Q: The target is a DUF6262 family protein from Priestia endophytica, possibly a single domain of it: MTKYNRREQLQAVHRARRADTKQKIEAAIQQLIQSSQSINFNSVSKEAGISKATLYNTPQLRKQVETLRQQ

The starting binder is this nanobody, numbered sequentially along its chain: QVQLQESGGGLVQAGGSLRLSCAASGTISSAIASGWYRQAPGKERELVASIFDSGRTFYADSVKGRFTISRDNAKNTVYLQMNSLKPEDTAVYYCAVLLFDESSSDNLERYWGQGTQVTVSS

Where do they meet?

A: Mostly on the target's helices. The binder's CDR2 faces target Lys22, Glu26 and Gln30, while its framework covers Ile33. CDR1 and CDR3 meet target Leu61 and Gln64, and CDR3 also reaches Phe41 and the loop at Ile39 and Asn40. All structures and binding effects here are computed, not measured.

Q: The first trial puts aspartate in place of Ser54, which hydrogen-bonds to target Glu26, and methionine in place of Asn107, which rests on target Phe41. Is that predicted to strengthen or weaken binding?

A: To weaken it greatly, with no reliable pose. Aspartate probably repels Glu26, though methionine may share the blame.

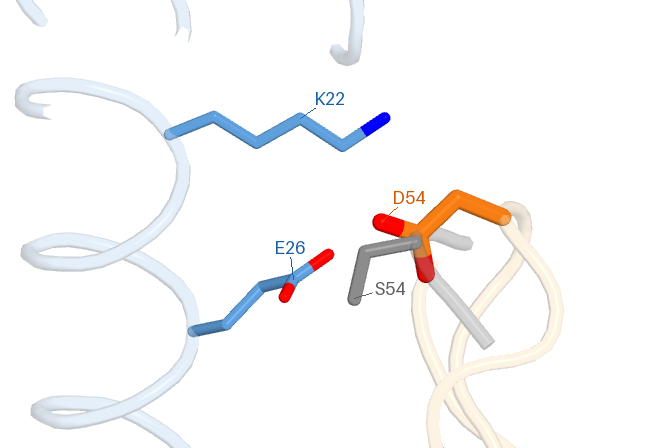
Aspartate in place of Ser54 near target Lys22 and Glu26, with the old side chain gray, the new one orange and target residues blue. These views use one predicted model apiece and draw its polar contacts as dashes; the text goes by what most predictions agree on, which may be fewer bonds.

Q: Next, methionine in place of Asn107 comes with valine in place of Arg110, which grazes target Ile33 and Ile39. How does this rank against the starting design?

A: The starting design is predicted to bind far more strongly. The variant finds no convincing pose. Methionine is common to both losses, but never appears alone.

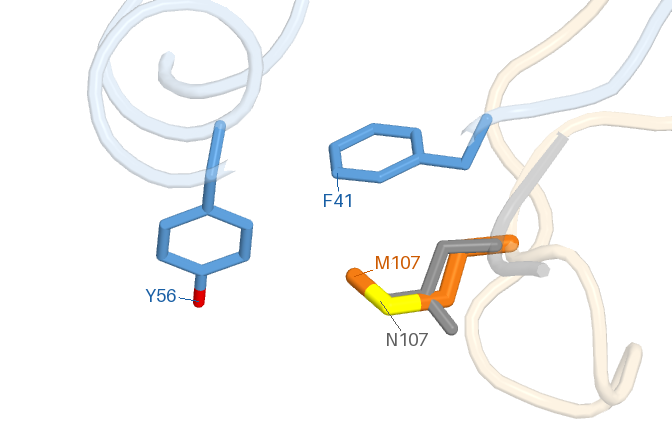
Methionine in place of Asn107, with target Phe41 and Tyr56.

Q: Take asparagine in place of Ser30, which touches target Gln64, and valine in place of Phe100, which lies against target Phe41, Leu61, Gln64 and Val65. Does this reduce predicted affinity?

A: No, it raises it, and this becomes the working design. Asn30 makes backbone hydrogen bonds with target Gln60 and Gln64. Val100 makes one with Gln64 and packs there and on Val65 and Leu68. Binder Ser105 reaches target Val65 and Arg69, while Asp106 and Asn107 loosen from Asn40 and Phe41. The smaller valine may let CDR3 settle along the helix.

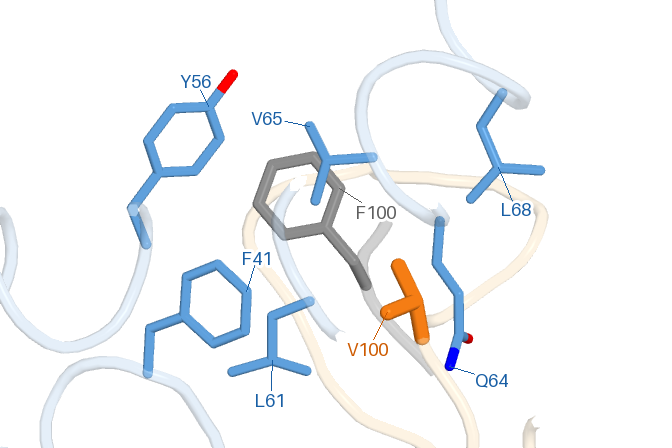
Valine in place of Phe100, with target Phe41, Leu61, Gln64, Val65 and Leu68.

Q: Would threonine in place of Phe58, which covers target Gln30, and tyrosine in place of Val100, on target Gln64, Val65 and Leu68, strengthen the modelled grip?

A: No, they weaken it. Thr58 still meets Gln30, but binder Ser50 loses its bond there. Tyr100 reaches target Phe41, Tyr56 and Leu61, leaving Leu68, and Ser105 slips off Val65. The ring may undo CDR3's new seating.

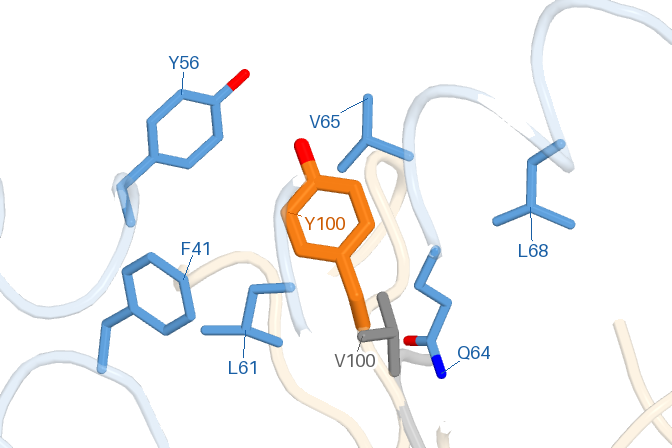
Tyrosine in place of Val100, with target Phe41, Tyr56, Leu61, Val65 and Leu68.

Q: One trial has leucine in place of Asp53, threonine in place of Ser54, threonine in place of Leu98 and serine in place of Asp106. The originals respectively meet target Lys22 and Gln60, Lys22 and Glu26, Ile29 and Ile39, and Arg69. Is the prediction gain, loss or neutral?

A: A large loss, without a dependable pose. Both aspartates' salt bridges go and a hydrophobic contact turns polar, so several causes are plausible.

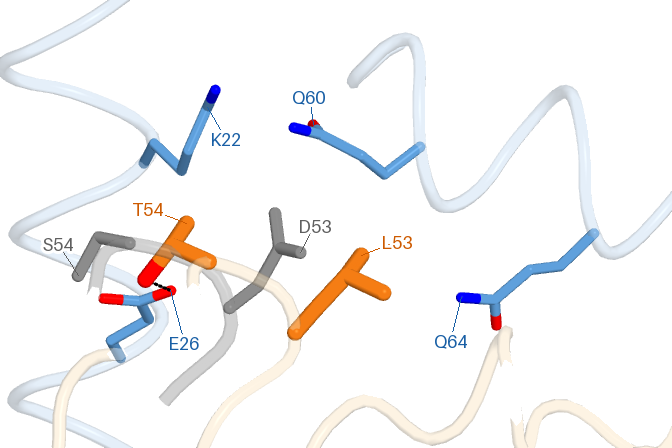
Threonine in place of Ser54 and leucine in place of Asp53, with target Lys22, Glu26 and Gln60.

Q: Consider serine in place of Phe58, on target Gln30, and valine in place of Leu98, on target Ile29 and Ile39. Add isoleucine in place of both Leu99 and Asn107, which brush target Gln64 and Asn40 respectively. Is predicted binding stronger or weaker?

A: Far weaker, and the pose is uncertain. Shorter side chains at 58 and 98 may leave target surface uncovered.

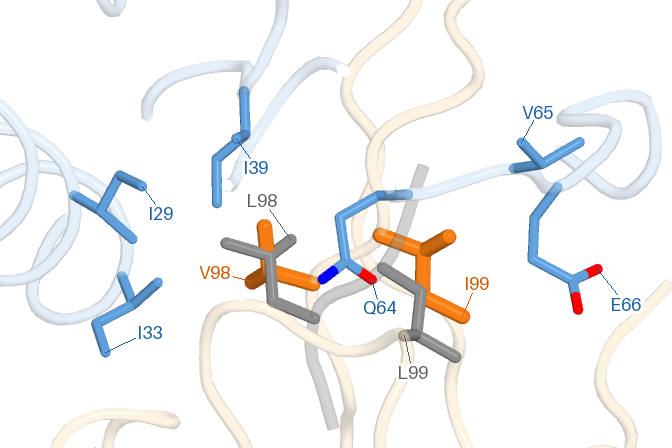
Valine in place of Leu98 and isoleucine in place of Leu99, with target Ile29, Ile39 and Gln64.

Q: Now valine in place of Ile32, against target Leu61, and asparagine in place of Ser50, hydrogen-bonded to target Gln30. Which ranks higher, variant or working design?

A: Neither; they look equivalent in the prediction, so the working design stays. Both contacts survive, probably because each substitution preserves the original chemistry. Binder Asp106 regains its backbone bond with target Phe41, while Ser105 leaves Val65 and Arg69.

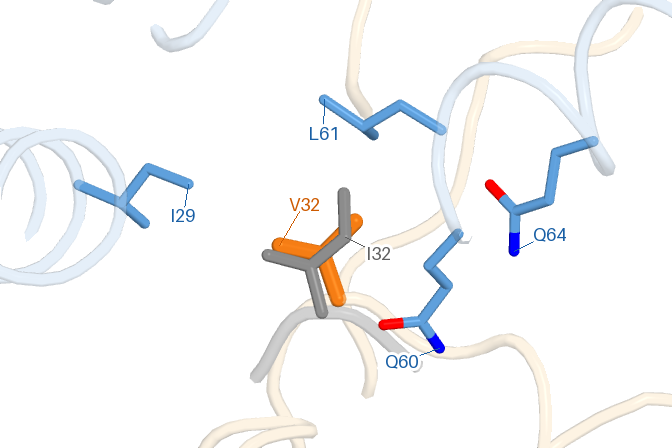
Valine in place of Ile32, with target Ile29 and Leu61.

Q: Does serine in place of Phe52, which spans target Glu26, Ile29 and Gln30, reduce predicted affinity when paired with arginine in place of Leu99, which skims target Gln64?

A: Yes, sharply, and no credible pose emerges. Serine probably cannot replace the ring's broad contact with the helix, though arginine could also matter.

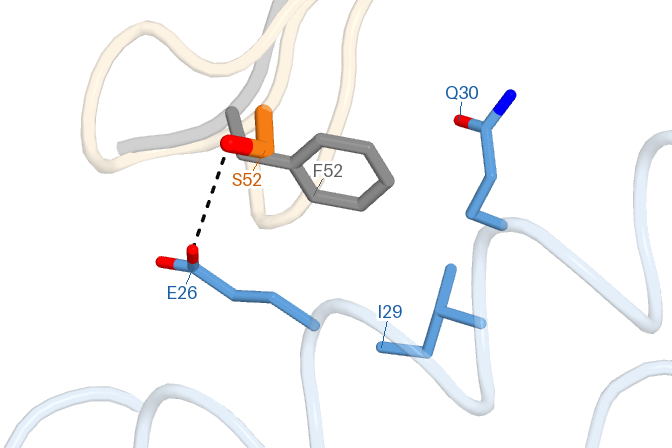
Serine in place of Phe52, with target Glu26, Ile29 and Gln30.

Q: Suppose serine goes in place of Asp53, which salt-bridges target Lys22 and touches Gln60, and tyrosine in place of Phe58, on target Gln30. Leucine goes in place of Ser105, at target Val65 and Arg69, and lysine in place of Glu109, which has no stable contact. Would the modelled grip strengthen?

A: Yes, and all four are carried forward. Ser53 hydrogen-bonds to target Lys22, Glu26 and Gln60, Tyr58 keeps Gln30, and Lys109 stays free. Leu105 packs on Val65, Leu68 and Arg69. Better hydrophobic coverage and less negative charge near Glu26 may both help, but neither is isolated.

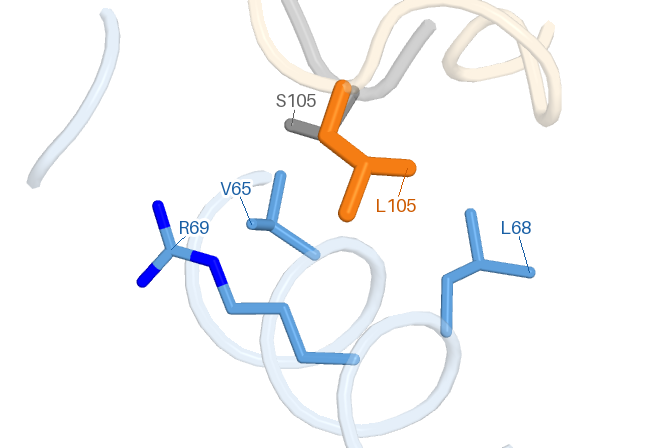
Leucine in place of Ser105, with target Val65, Leu68 and Arg69.

Q: How is the prediction labelled for glycine in place of Leu99, which skims target Gln64, with valine in place of Leu108, on target Asn40 and Phe41?

A: Loss. Val108 keeps those contacts and adds target Leu61, but binder Asn30 loses its bond to Gln64. Glycine still hardly reaches the target, and may make CDR3 too flexible.

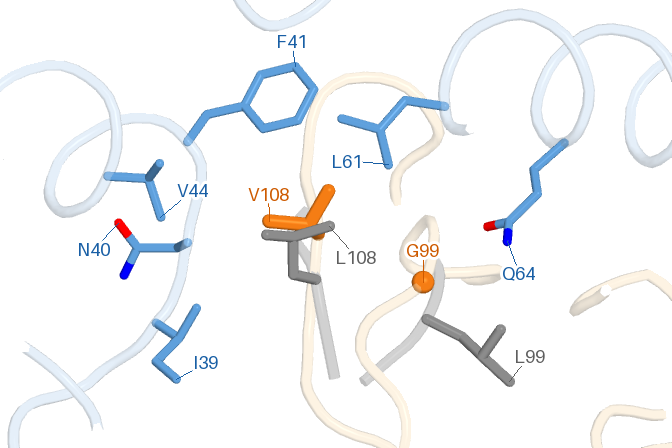
Valine in place of Leu108 and glycine in place of Leu99, with target Asn40, Phe41, Leu61 and Gln64.

Q: Asparagine goes in place of both Ser54, bonded to target Glu26, and Asp106, now just brushing target Phe41. Is binding predicted to strengthen or weaken?

A: To weaken greatly. Asn106 remains peripheral. Asn54 touches Lys22 and keeps one bond to Glu26 but loses the backbone one, and binder Ser53 loses its bonds to both. This turn seems to need serine's small size, beyond simply avoiding negative charge.

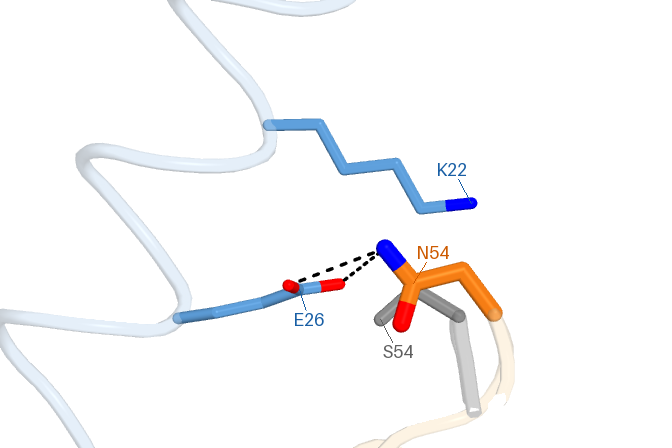
Asparagine in place of Ser54, with target Lys22 and Glu26.

Q: Take lysine in place of Ala31, backbone-bonded to target Gln60, and arginine in place of Ser54, at target Glu26. Add glutamate in place of Asp106 and arginine in place of Asn107, both lightly touching around target Phe41. Which design ranks higher?

A: The working design, by a wide predicted margin; the variant has no trustworthy pose. Arginine complements Glu26 in charge but may crowd the turn, though the other substitutions cloud that reading.

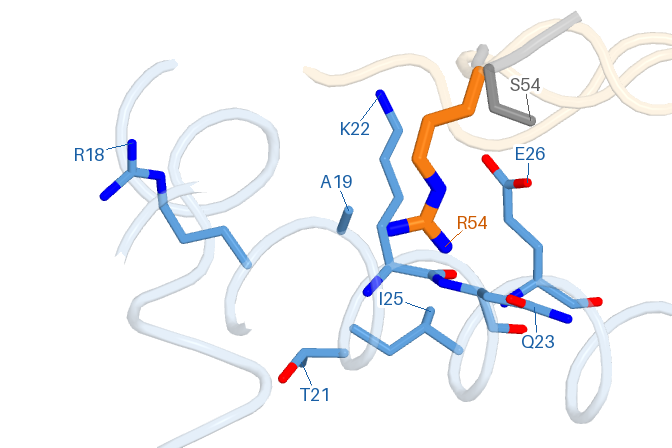
Arginine in place of Ser54, laid onto the earlier design's pose near target Lys22, Gln23 and Glu26.

Q: Do tryptophan in place of Ser50, bonded to target Gln30, and asparagine in place of Phe52, across target Glu26, Ile29 and Gln30, reduce predicted affinity?

A: Yes, severely. Trp50 reaches target Ile33 but drops the Gln30 bond, Asn52 retains only Glu26, and binder Ser53 lets go of Lys22. The new packing apparently cannot repay those losses.

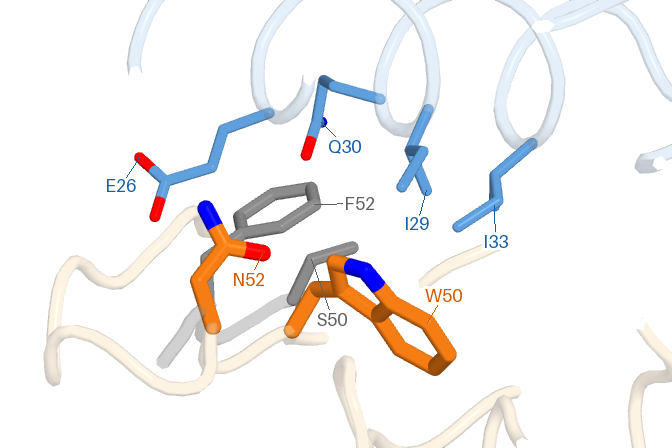
Asparagine in place of Phe52 and tryptophan in place of Ser50, with target Glu26, Ile29, Gln30 and Ile33.

Q: Binder Ser29 and Ser34 make no steady contact, and Glu102 grazes target Leu68. Would alanine in place of Ser29, valine in place of Ser34 and proline in place of Glu102 strengthen the modelled grip?

A: Yes, and this becomes the working design. Pro102 packs on Leu68, while Ala29 and Val34 stay off the target. Binder Asp106 gains packing and a backbone bond with target Phe41, as Leu108 leaves Asn40 and Phe41. Proline may suit the hydrophobic Leu68 and stiffen CDR3, though the other two could help indirectly.

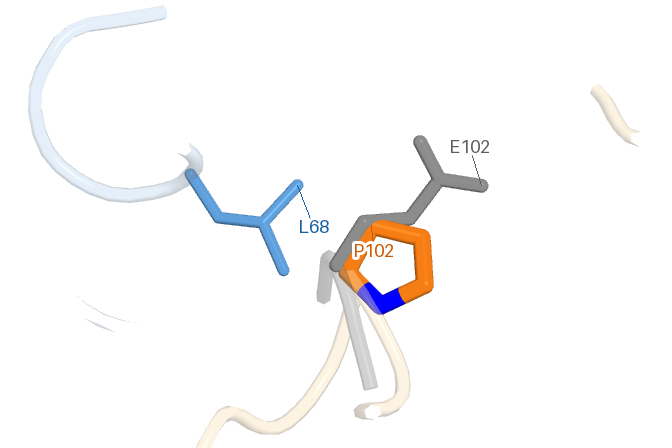
Proline in place of Glu102, with target Leu68.

Q: Next come threonine in place of Ile32, on target Leu61, leucine in place of Tyr58, on target Gln30, and isoleucine in place of Val100, on target Gln64, Val65 and Leu68. Predicted gain, loss or neutral?

A: A large loss. Thr32 trades Leu61 for target Ile29. Leu58 adds target Gln34, but binder Ser50 loses its Gln30 bond. Ile100 keeps valine's contacts and adds Leu61, so the harm may lie more with the polar threonine or the missing ring.

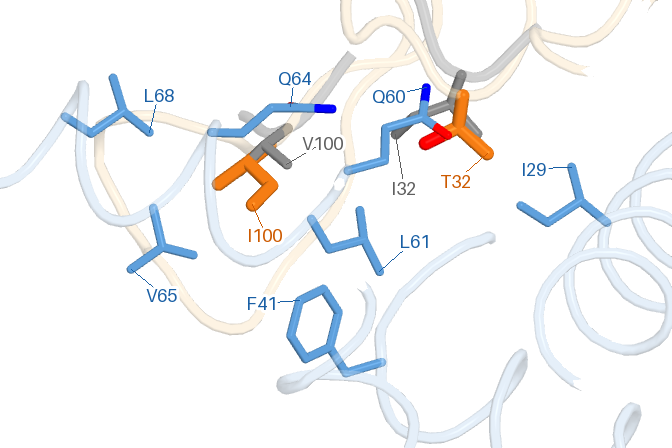
Isoleucine in place of Val100 and threonine in place of Ile32, with target Ile29, Leu61, Val65 and Leu68.

Q: Another trial restores serine in place of Asn30, bonded to target Gln60 and Gln64, phenylalanine in place of Val100, on target Gln64, Val65 and Leu68, and glutamate in place of Pro102, on Leu68. Is predicted binding stronger or weaker?

A: Much weaker. Ser30 loses Gln60 and Glu102 loses Leu68. Phe100 touches more residues but lacks the backbone bond to Gln64, and binder Leu105 leaves Val65. Close seating seems to matter more than bulk.

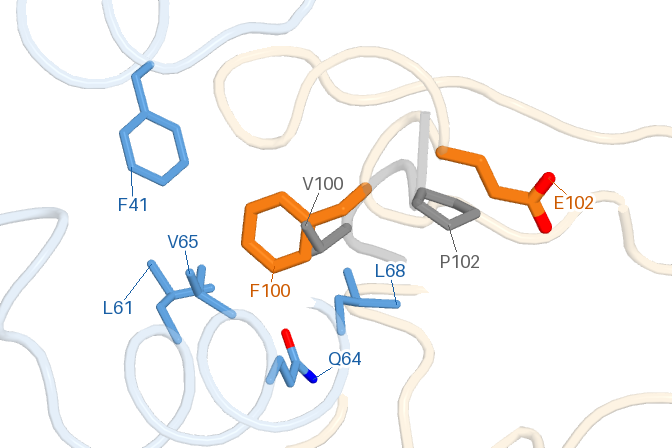
Phenylalanine in place of Val100 and glutamate in place of Pro102, with target Phe41, Gln64, Val65 and Leu68.

Q: How does proline in place of Val100, with those same contacts, rank when joined by glycine in place of Asn107, which brushes target Ile39 and Asn40?

A: The working design is predicted to bind far more strongly. Gly107 stays marginal, and binder Leu108 loses its backbone bond with Ile39. Pro100 keeps only packing on Gln64; it has no backbone NH to donate, which may explain the vanished hydrogen bond.

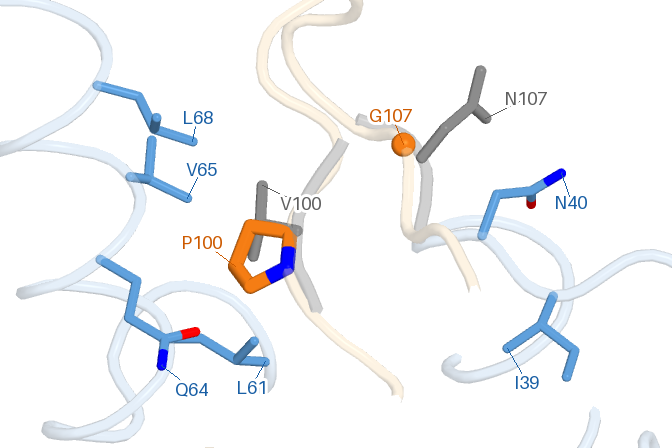
Proline in place of Val100 and glycine in place of Asn107, with target Ile39, Asn40, Gln64 and Val65.

Q: Do glutamine in place of Tyr58, on target Gln30, and tryptophan in place of Arg110, grazing target Ile33 and Ile39, reduce predicted affinity?

A: Yes, greatly. Gln58 bonds to the Gln30 backbone and Trp110 packs on Ile33. But binder Arg56 shifts toward Gln30 and Ser50 loses its bond there, as with threonine or leucine at 58. The ring may keep this network in order.

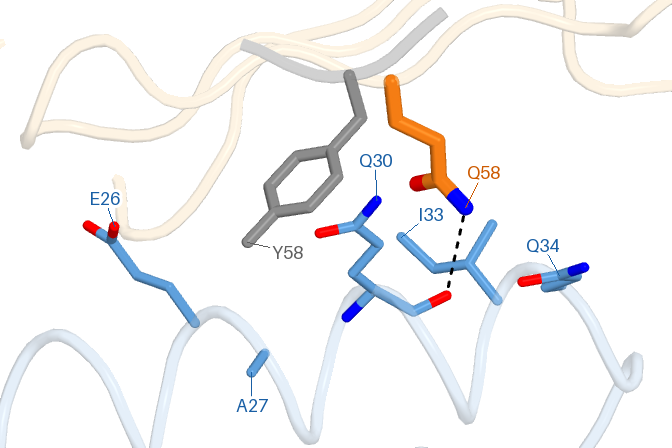
Glutamine in place of Tyr58, with target Gln30, Ile33 and Gln34.

Q: Take lysine in place of Phe52, across target Glu26, Ile29 and Gln30, with histidine in place of Val100 and arginine in place of Leu105, both on target Val65 and Leu68. Would the modelled grip strengthen?

A: No, it weakens drastically, leaving no well-defined pose. Each substitution puts a polar or charged group against hydrophobic surface, and Arg105 may also repel target Arg69.

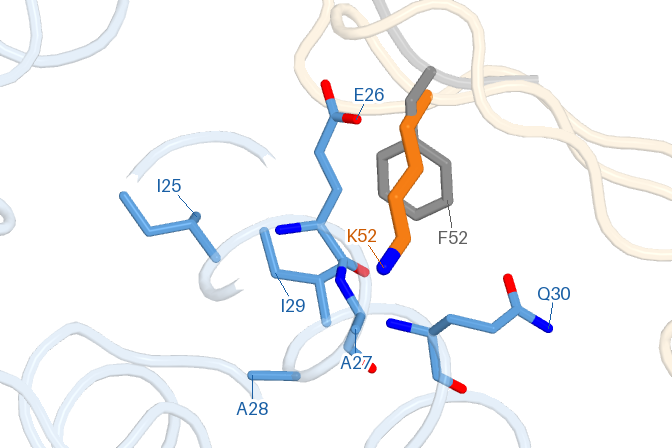
Lysine in place of Phe52, laid onto the earlier design's pose near target Glu26, Ile29 and Gln30.

Q: Which design is best overall?

A: The working design carrying Ala29, Asn30, Val34, Ser53, Tyr58, Val100, Pro102, Leu105 and Lys109. It is predicted to bind far better than the start, with moderate confidence in the interface. Its sequence is: QVQLQESGGGLVQAGGSLRLSCAASGTIANAIAVGWYRQAPGKERELVASIFSSGRTYYADSVKGRFTISRDNAKNTVYLQMNSLKPEDTAVYYCAVLLVDPSSLDNLKRYWGQGTQVTVSS

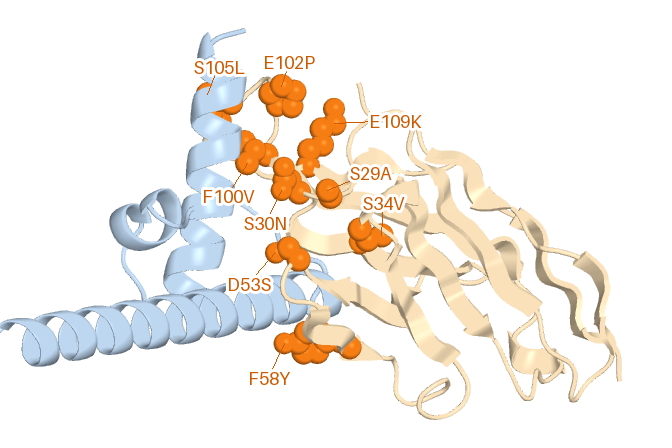
The whole final complex, with the target pale blue, the binder pale orange and side chains that differ from the start as orange spheres.

Q: What does this target want from a binder?

A: Substitutions always come in groups here, so single-position lessons are inferences. Around target Lys22, Glu26 and Gln30, the predictions favor serines at binder positions 53 and 54, a modest hydrogen-bonding residue at 50, and aromatic rings at 52 and 58, with Arg56 pairing with Glu26.

Along target Gln64 to Arg69, they favor compact hydrophobic residues: Val100, Pro102 and Leu105. Binder Ile32 covers target Leu61, and Leu98 covers Ile29 and Ile39. Backbone bonds secure the edges, from binder Asn30 and Ala31 to target Gln60, and from Asp106 and Leu108 to Phe41 and Ile39.

The predictions disfavor enlarging Ser54, removing either ring, placing a ring or proline at 100, and putting charge on hydrophobic patches. Even the lightly touching Leu99 and Asn107 deserve caution, since every variant replacing them is predicted to bind less well.